# Mutating a minibinder against the probable RNA-binding protein YqeI

Target sequence: MLTSKQKKHLRAESHHVQPIFQVGKAGVNENMTTQMEEALEKRELIKVSILQNCFEDNKEVADQIAKSTGAQIVQVIGNTIILYKESKENKQIELP

Starting binder sequence: GEEEEEEERIERRFERRLRRARAAGDTEAYAELAENYGNFTWAVRNGIRDVARRFARYFRDLD

Co-folded model of the target and the binder:
């Protein structure tokens, strides 16, 4: 869905974005993904931090979030997942 | 202020529910409560009001 050029652009846009969600020992739950989807609608681009006590593989966590929220995975790096979803009512980011 | 009082009310509800989950041996409920509360406090601490309000609602809506 996202091209390599679009991912590069979004990574640059994310430089100053702070994580706003933490995934820990309990993993990803339905309330959390609901909140993530609402945040994506407002912000389009969010970061999720995976805590050291989370034993699930970071890629699997990212896939679960993407599937549940309809977001695109921009990057999985270290303990951070960067997600993008075009807002229906608050479009802010112009993709190349 | 009112925001600090609201946060204290949410904390008390969280602690009560956490104790109930622990007493019932419901490890899944315990973990979910703790993780959702952690996200609430982190959002509050970082001034992320929309996320904090959404997590606060979760705790207000618990039975």
């Amino acid at each position: 869905m996202l091209t390599s050029k679009q991912k590069k652009h979004l990574r640059a846009e994310s430089h100053h974005v702070q994580p706003i969600f933490q995934v820990g020992k309990a993993g990803v739950n339905e309330n959390m993904t609901t909140q993530m989807e609402e945040a994506l609608e407002k912000r389009e681009l969010i970061k999720v931090s995976i805590l050291q006590n989370c034993f699930e593989d970071n890629k699997e966590v990212a896939d679960q979030i993407a599937k549940s929220t309809g977001a695109q995975i921009v990057q999985v790096i270290g303990n951070t997942i960067i997600l993008y979803k075009e807002s229906k009512e608050n479009k802010q980011i112009e993709l190349p | 202020g009112e925001e600090e009082e609201e946060e204290e009310r949410i904390e008390r509800r969280f602690e009560r529910r956490l104790r109930r989950a622990r007493a019932a041996g419901d490890t899944e409920a315990y973990a979910e409560l703790a993780e959702n509360y952690g996200n609430f406090t982190w959002a509050v601490r970082n001034g992320i009001r929309d996320v904090a309000r959404r997590f606060a609602r979760y705790f207000r809506d618990l039975d």

The target was the probable RNA-binding protein YqeI from Bacillales, or possibly one domain of it, and the binder was a helical miniprotein of 63 residues. The site on the target included a short strand (F21, Q22, V23), the loop before it (P19, I20) and the loop after it (G24, K25, A26, G27, N29). Helical residues N31, M32, Q35, E38, K42 and R43 completed the surface.

Every structure here was modeled, so read each effect on binding as a prediction rather than a measurement. Each step mutated the best design so far, called the template, and was compared with it. The first template was the starting binder, which could not be placed reliably on the target.

## Step 1: E35I and I48M

Binder E35, in helix 2, became isoleucine, and loop residue I48 became methionine. Neither had known contacts. With these mutations, the complex was predicted to form less readily, and both were dropped. The variant's placement was also uncertain, so no contact could explain the loss.

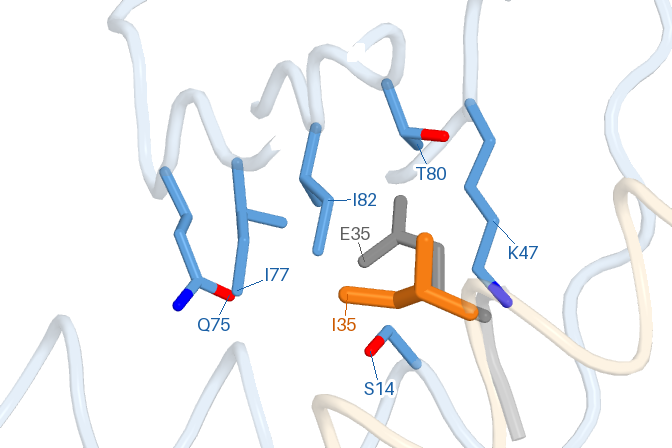
E35I near target K47, I77 and T80, with the old binder overlaid on the new pose, the old side chain gray, the new one orange and target residues blue. Only one of the repeated predictions is pictured each time, with dashes for its possible hydrogen bonds; a bond that most other predictions lack is treated as absent in the text.

## Step 2: E35Q and V51I

Binder E35 became its neutral counterpart, glutamine, while V51 in helix 3 grew by one carbon. Their original partners were unknown. Modeled binding moved downward relative to the template, which was retained. Without a dependable pose, the cause remained open.

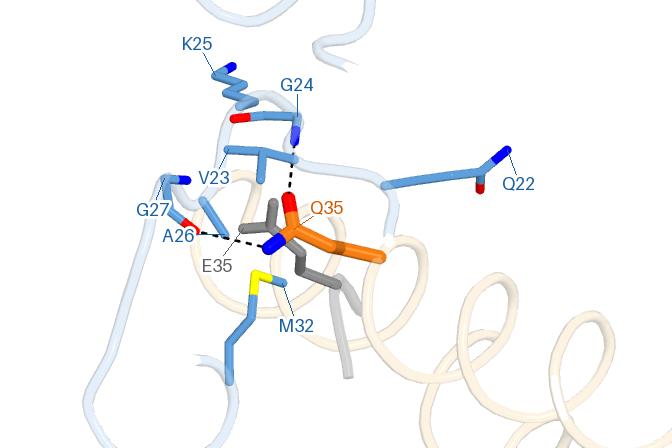
E35Q beside target Q22 through G27 and M32.

## Step 3: A31L and E32L

Leucines replaced binder A31 and E32, two helix 2 neighbors with no assigned contacts. The takeaway was that predicted binding deteriorated, and the pair was discarded. The added hydrophobic surface did not settle the binder into a definite position.

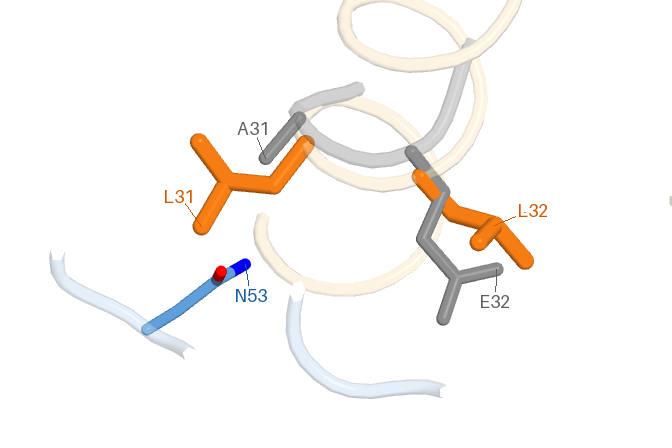
A31L and E32L with target N53, the old binder overlaid on the new pose.

## Step 4: E32K and E35D

This step reversed the charge of binder E32 and shortened E35 while leaving it acidic. Neither glutamate had an established partner. The model's read was probably no real difference in affinity, so the template stayed. The pose remained unresolved, and two harmless mutations could not be distinguished from two that canceled out.

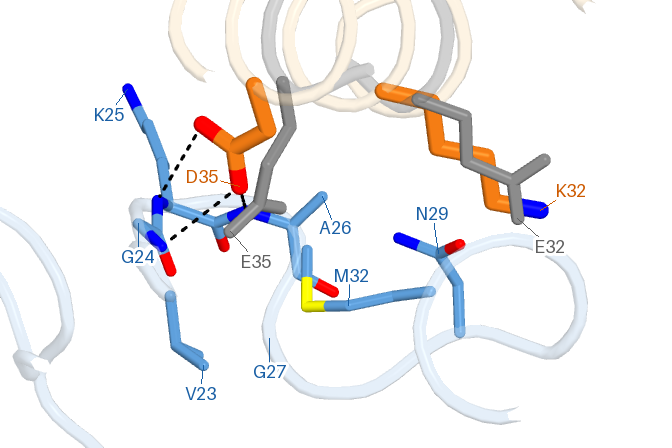
E32K and E35D near target V23 through G27, N29 and M32.

## Step 5: W42Y and R54Y

Tyrosine replaced both W42 in binder helix 2 and R54 in helix 3, whose contacts were undefined. The resulting complex was expected to form less readily, and neither mutation was kept. No trustworthy interface emerged to show which was responsible.

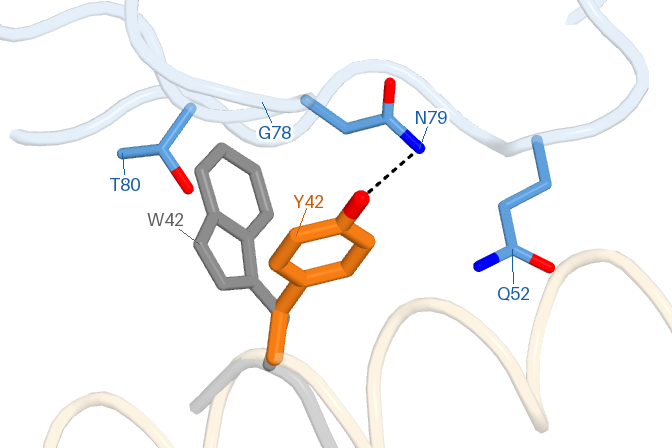
W42Y near target Q52, G78, N79 and T80, with the old binder overlaid on the new pose.

## Step 6: E35Q and W42A

Binder E35 lost its charge and W42 was cut back to alanine, again with no known contacts to compare. Per the model, binding moved downward, leaving the template unchanged. This variant also lacked a clear position on the target, so it offered no structural explanation.

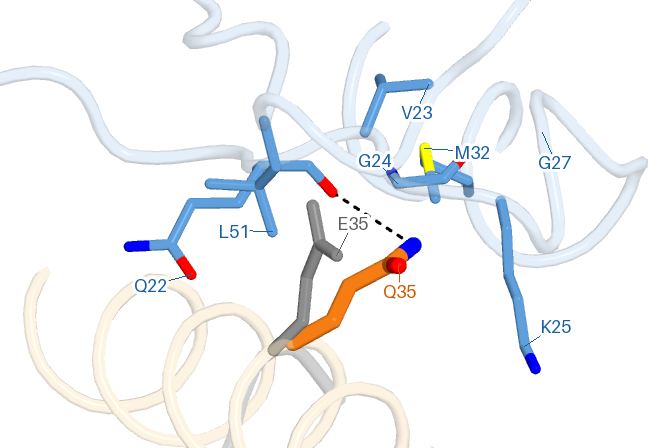
E35Q near target V23, G24, G27 and M32, with the old binder overlaid on the new pose.

## Step 7: R54S

Binder R54, a long, positively charged residue with no identified partner, became a small, polar serine. Predicted binding improved, and R54S entered the template.

The binder now had a well-defined pose. Its S54 lay against target Q35 and hydrogen-bonded to target Q35 and E38, with a backbone hydrogen bond to that glutamine as well. A plausible reason is that serine let helix 3 approach the target's helix closely, where arginine or the tyrosine of step 5 may have been too bulky.

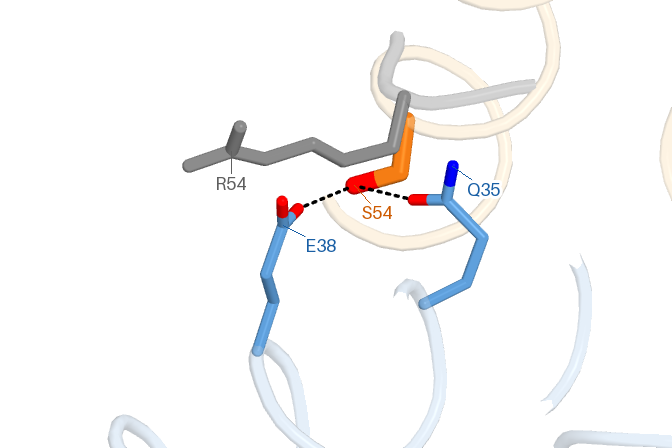
R54S with target Q35 and E38.

## Step 8: N36D and F55Y

Binder N36, which hydrogen-bonded to target N29 and N31 and rested against the latter, became aspartate. Binder F55, which lay against target F21 and Q35, became tyrosine. The computed result was a probable gain in affinity, and both mutations were carried forward.

The new residues kept the same partners, while binder N39 stopped packing against target Q22. These contacts did not explain the gain. Aspartate may have accepted stronger hydrogen bonds from the target's amides, but neither mutation was tested alone.

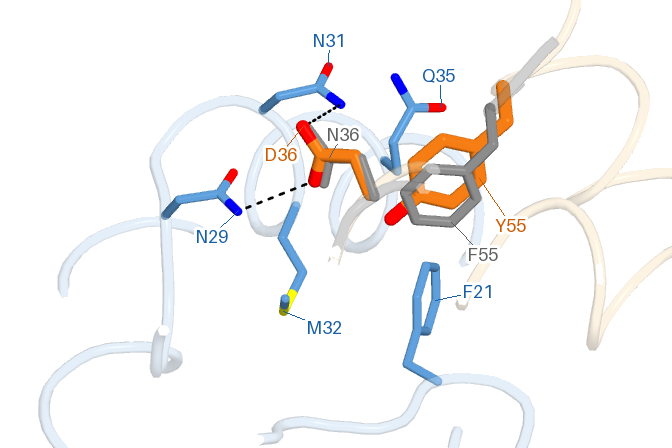
N36D and F55Y among target F21, N29, N31, M32 and Q35.

## Step 9: D63Q

The binder's C-terminal D63, which made no lasting contact with the target, became glutamine. The complex was predicted to form more readily, so D63Q joined the template.

The glutamine found no stable partner either. Removing a negative charge may have favored the end of helix 3 or altered long-range electrostatics, although the contacts gave no evidence for either idea.

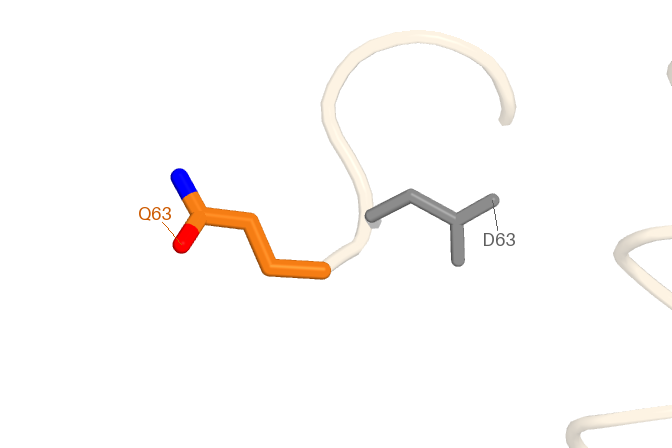
D63Q, with no target residue near enough to draw.

## Step 10: E35H and D50Q

Binder E35 became histidine and D50 became glutamine. E35 had hydrogen-bonded to the backbone of target G24 and G27 and nestled against G24, A26 and M32. D50 had formed a salt bridge with target R43. Modeled binding moved sharply downward, and the pair was rejected.

The binder no longer had a reliable pose. Each mutation removed a carboxylate with a defined polar partner, so either or both could have caused the loss.

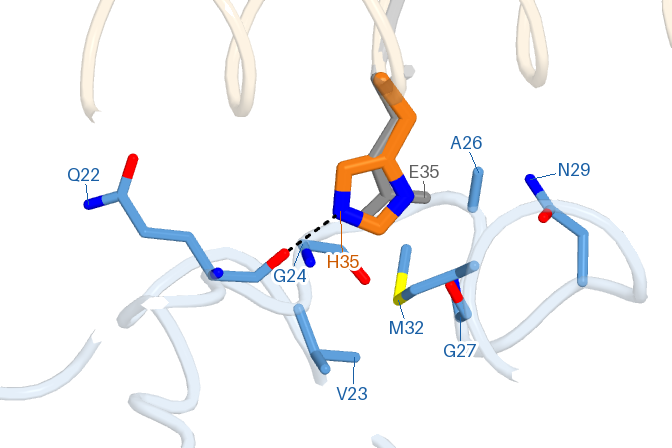
E35H near target G24, A26, G27 and M32.

## Step 11: W42I

Binder W42, which lay across target P19, I20 and Q22, became isoleucine. The takeaway was a severe deterioration in predicted binding, so tryptophan stayed.

The variant could not be positioned with confidence. Isoleucine is also hydrophobic, but its short, branched side chain probably could not cover the surface spanned by the broad, flat indole ring.

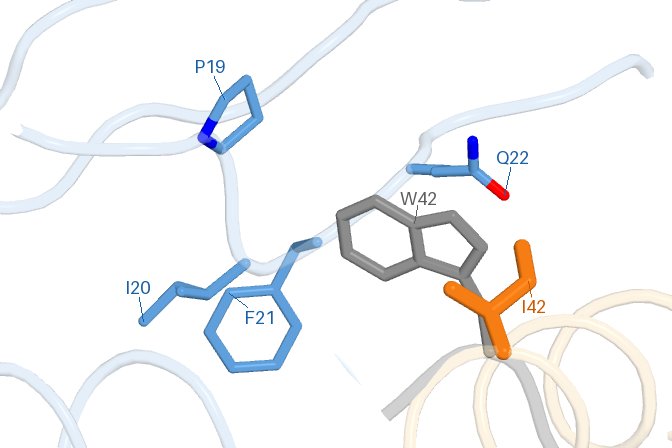
W42I with target P19, I20, F21 and Q22, the variant overlaid on the template's pose.

## Step 12: E32D and Y58F

Binder E32, which touched target N29, was shortened to aspartate. Binder Y58, which touched target N31, lost its hydroxyl to become phenylalanine. The model pointed to a probable gain in affinity, and both mutations entered the template.

Each new residue packed against the same partner as before, leaving the gain unexplained by the contacts. The trimmed side chains may have fitted more easily, but their separate contributions were unknown.

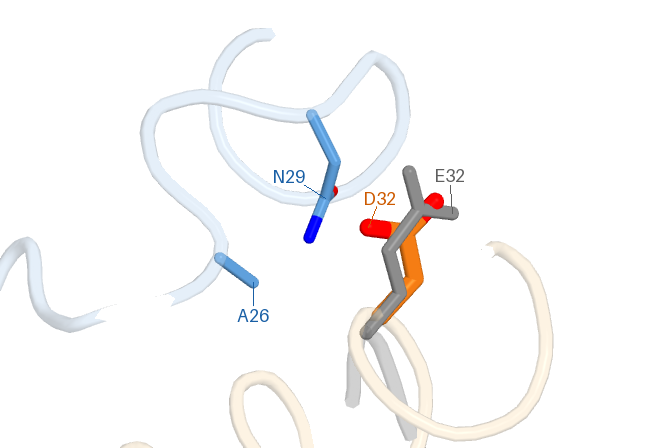
E32D beside target A26 and N29.

## Step 13: E35Q

Binder E35 became glutamine, this time alone. In the current template it hydrogen-bonded to the backbone of target G24 and A26 and sat against G24, A26 and M32. The mutant complex was predicted to form far less readily, and E35 was retained.

The glutamine preserved those contacts, touched target V23 and added a hydrogen bond to the G27 backbone. Elsewhere, binder D32 lost contact with target N29, and binder W42 with target F21. Charge probably mattered more here than extra contacts, since a carboxylate accepts hydrogen bonds from backbone NH groups more strongly than a neutral amide does. This fitted the earlier paired mutations, in which predicted binding fell with isoleucine, glutamine or histidine here but held with aspartate.

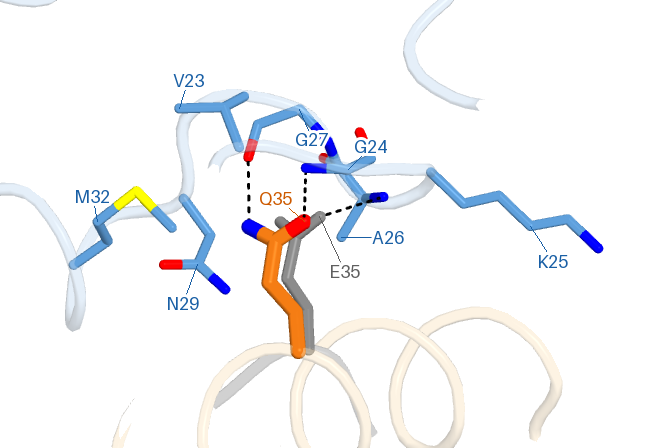
E35Q with target V23 through G27, N29 and M32.

## Step 14: W42I

Isoleucine replaced binder W42 again, now in a template where the ring contacted target F21 as well as P19, I20 and Q22. Per the model, binding moved steeply downward, and the mutation was discarded.

As in step 11, the pose became uncertain. The mutations adopted in between apparently had not eased the binder's dependence on the large ring.

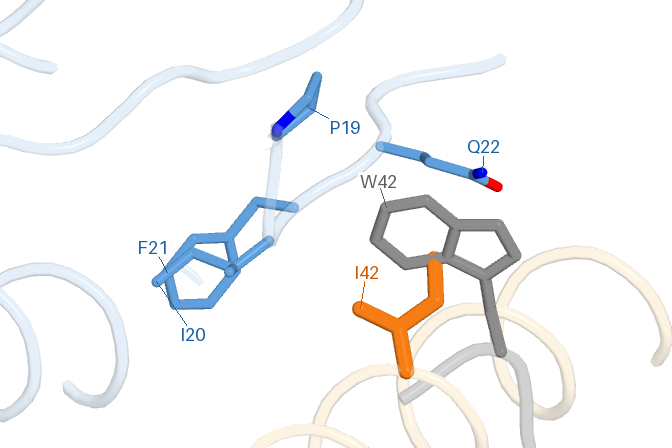
W42I beside target P19 through Q22.

## Step 15: E35Q and N46L

Binder E35, still engaged with target G24, A26 and M32, became glutamine. Binder N46, a helix 2 residue with no consistent target contact, became leucine. Predicted binding deteriorated greatly, and the template stood.

The glutamine packed against target V23, G24, A26 and M32 and hydrogen-bonded to the backbone of G24 and G27. The leucine only grazed target Q18, and binder A31 gained a contact with target A26. Given step 13, the missing charge was the likeliest cause, and the added packing did not make up for it.

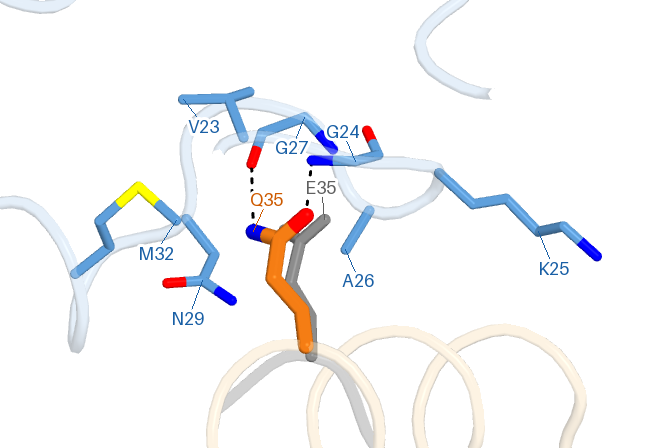
E35Q near target V23, G24, A26, G27 and M32.

## Step 16: W42I and N46L

Binder W42, which covered target P19 through Q22, became isoleucine, and the unengaged binder N46 became leucine. The model's read was probably a large loss in affinity, so neither was kept.

No dependable pose remained. W42I alone had done the same, which suggests that a leucine one helical turn away could not substitute for the missing ring.

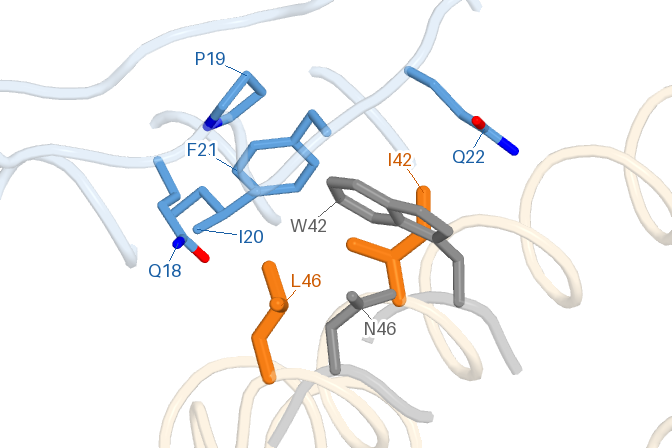
W42I and N46L with target Q18 through Q22.

## The final design

The best design was the template from step 12, carrying E32D, N36D, R54S, F55Y, Y58F and D63Q. It was predicted to bind far better than the starting binder, through a confidently modeled interface.

Final binder sequence: GEEEEEEERIERRFERRLRRARAAGDTEAYADLAEDYGNFTWAVRNGIRDVARSYARFFRDLQ

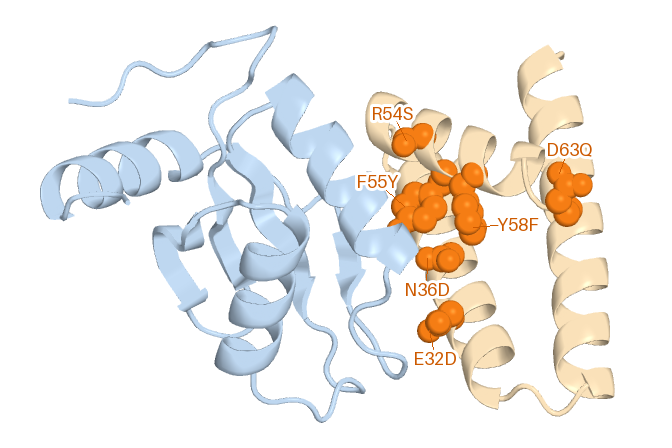
The whole final complex, with the target pale blue, the binder pale orange and the side chains that differ from the start shown as orange spheres.

## What this target wants from a binder

The predictions favored two anchors on binder helix 2. One was a negatively charged glutamate at position 35, hydrogen-bonded to the backbone of target G24 and A26. The other was a tryptophan at position 42, spread over target P19 through Q22. On the same helix, binder D32 touched target N29, D36 hydrogen-bonded to target N29 and N31, and N39 hydrogen-bonded to the backbone of target Q22.

On helix 3, the predictions favored a small, polar serine at position 54, facing target Q35 and E38. Around it, binder D50 and R57 formed salt bridges with target R43 and E38, respectively. Binder I48, V51 and Y55 together covered the hydrophobic target residues I20 and F21, and binder F58 rested on target N31. None of these surrounding residues was mutated alone, so their individual importance was less certain. Away from the interface, glutamine was preferred to aspartate at binder position 63.

The predictions argued against removing the charge at binder position 35, even when the hydrogen bonds appeared to survive, and against shrinking the ring at position 42. More tentatively, they disfavored a bulky side chain at position 54.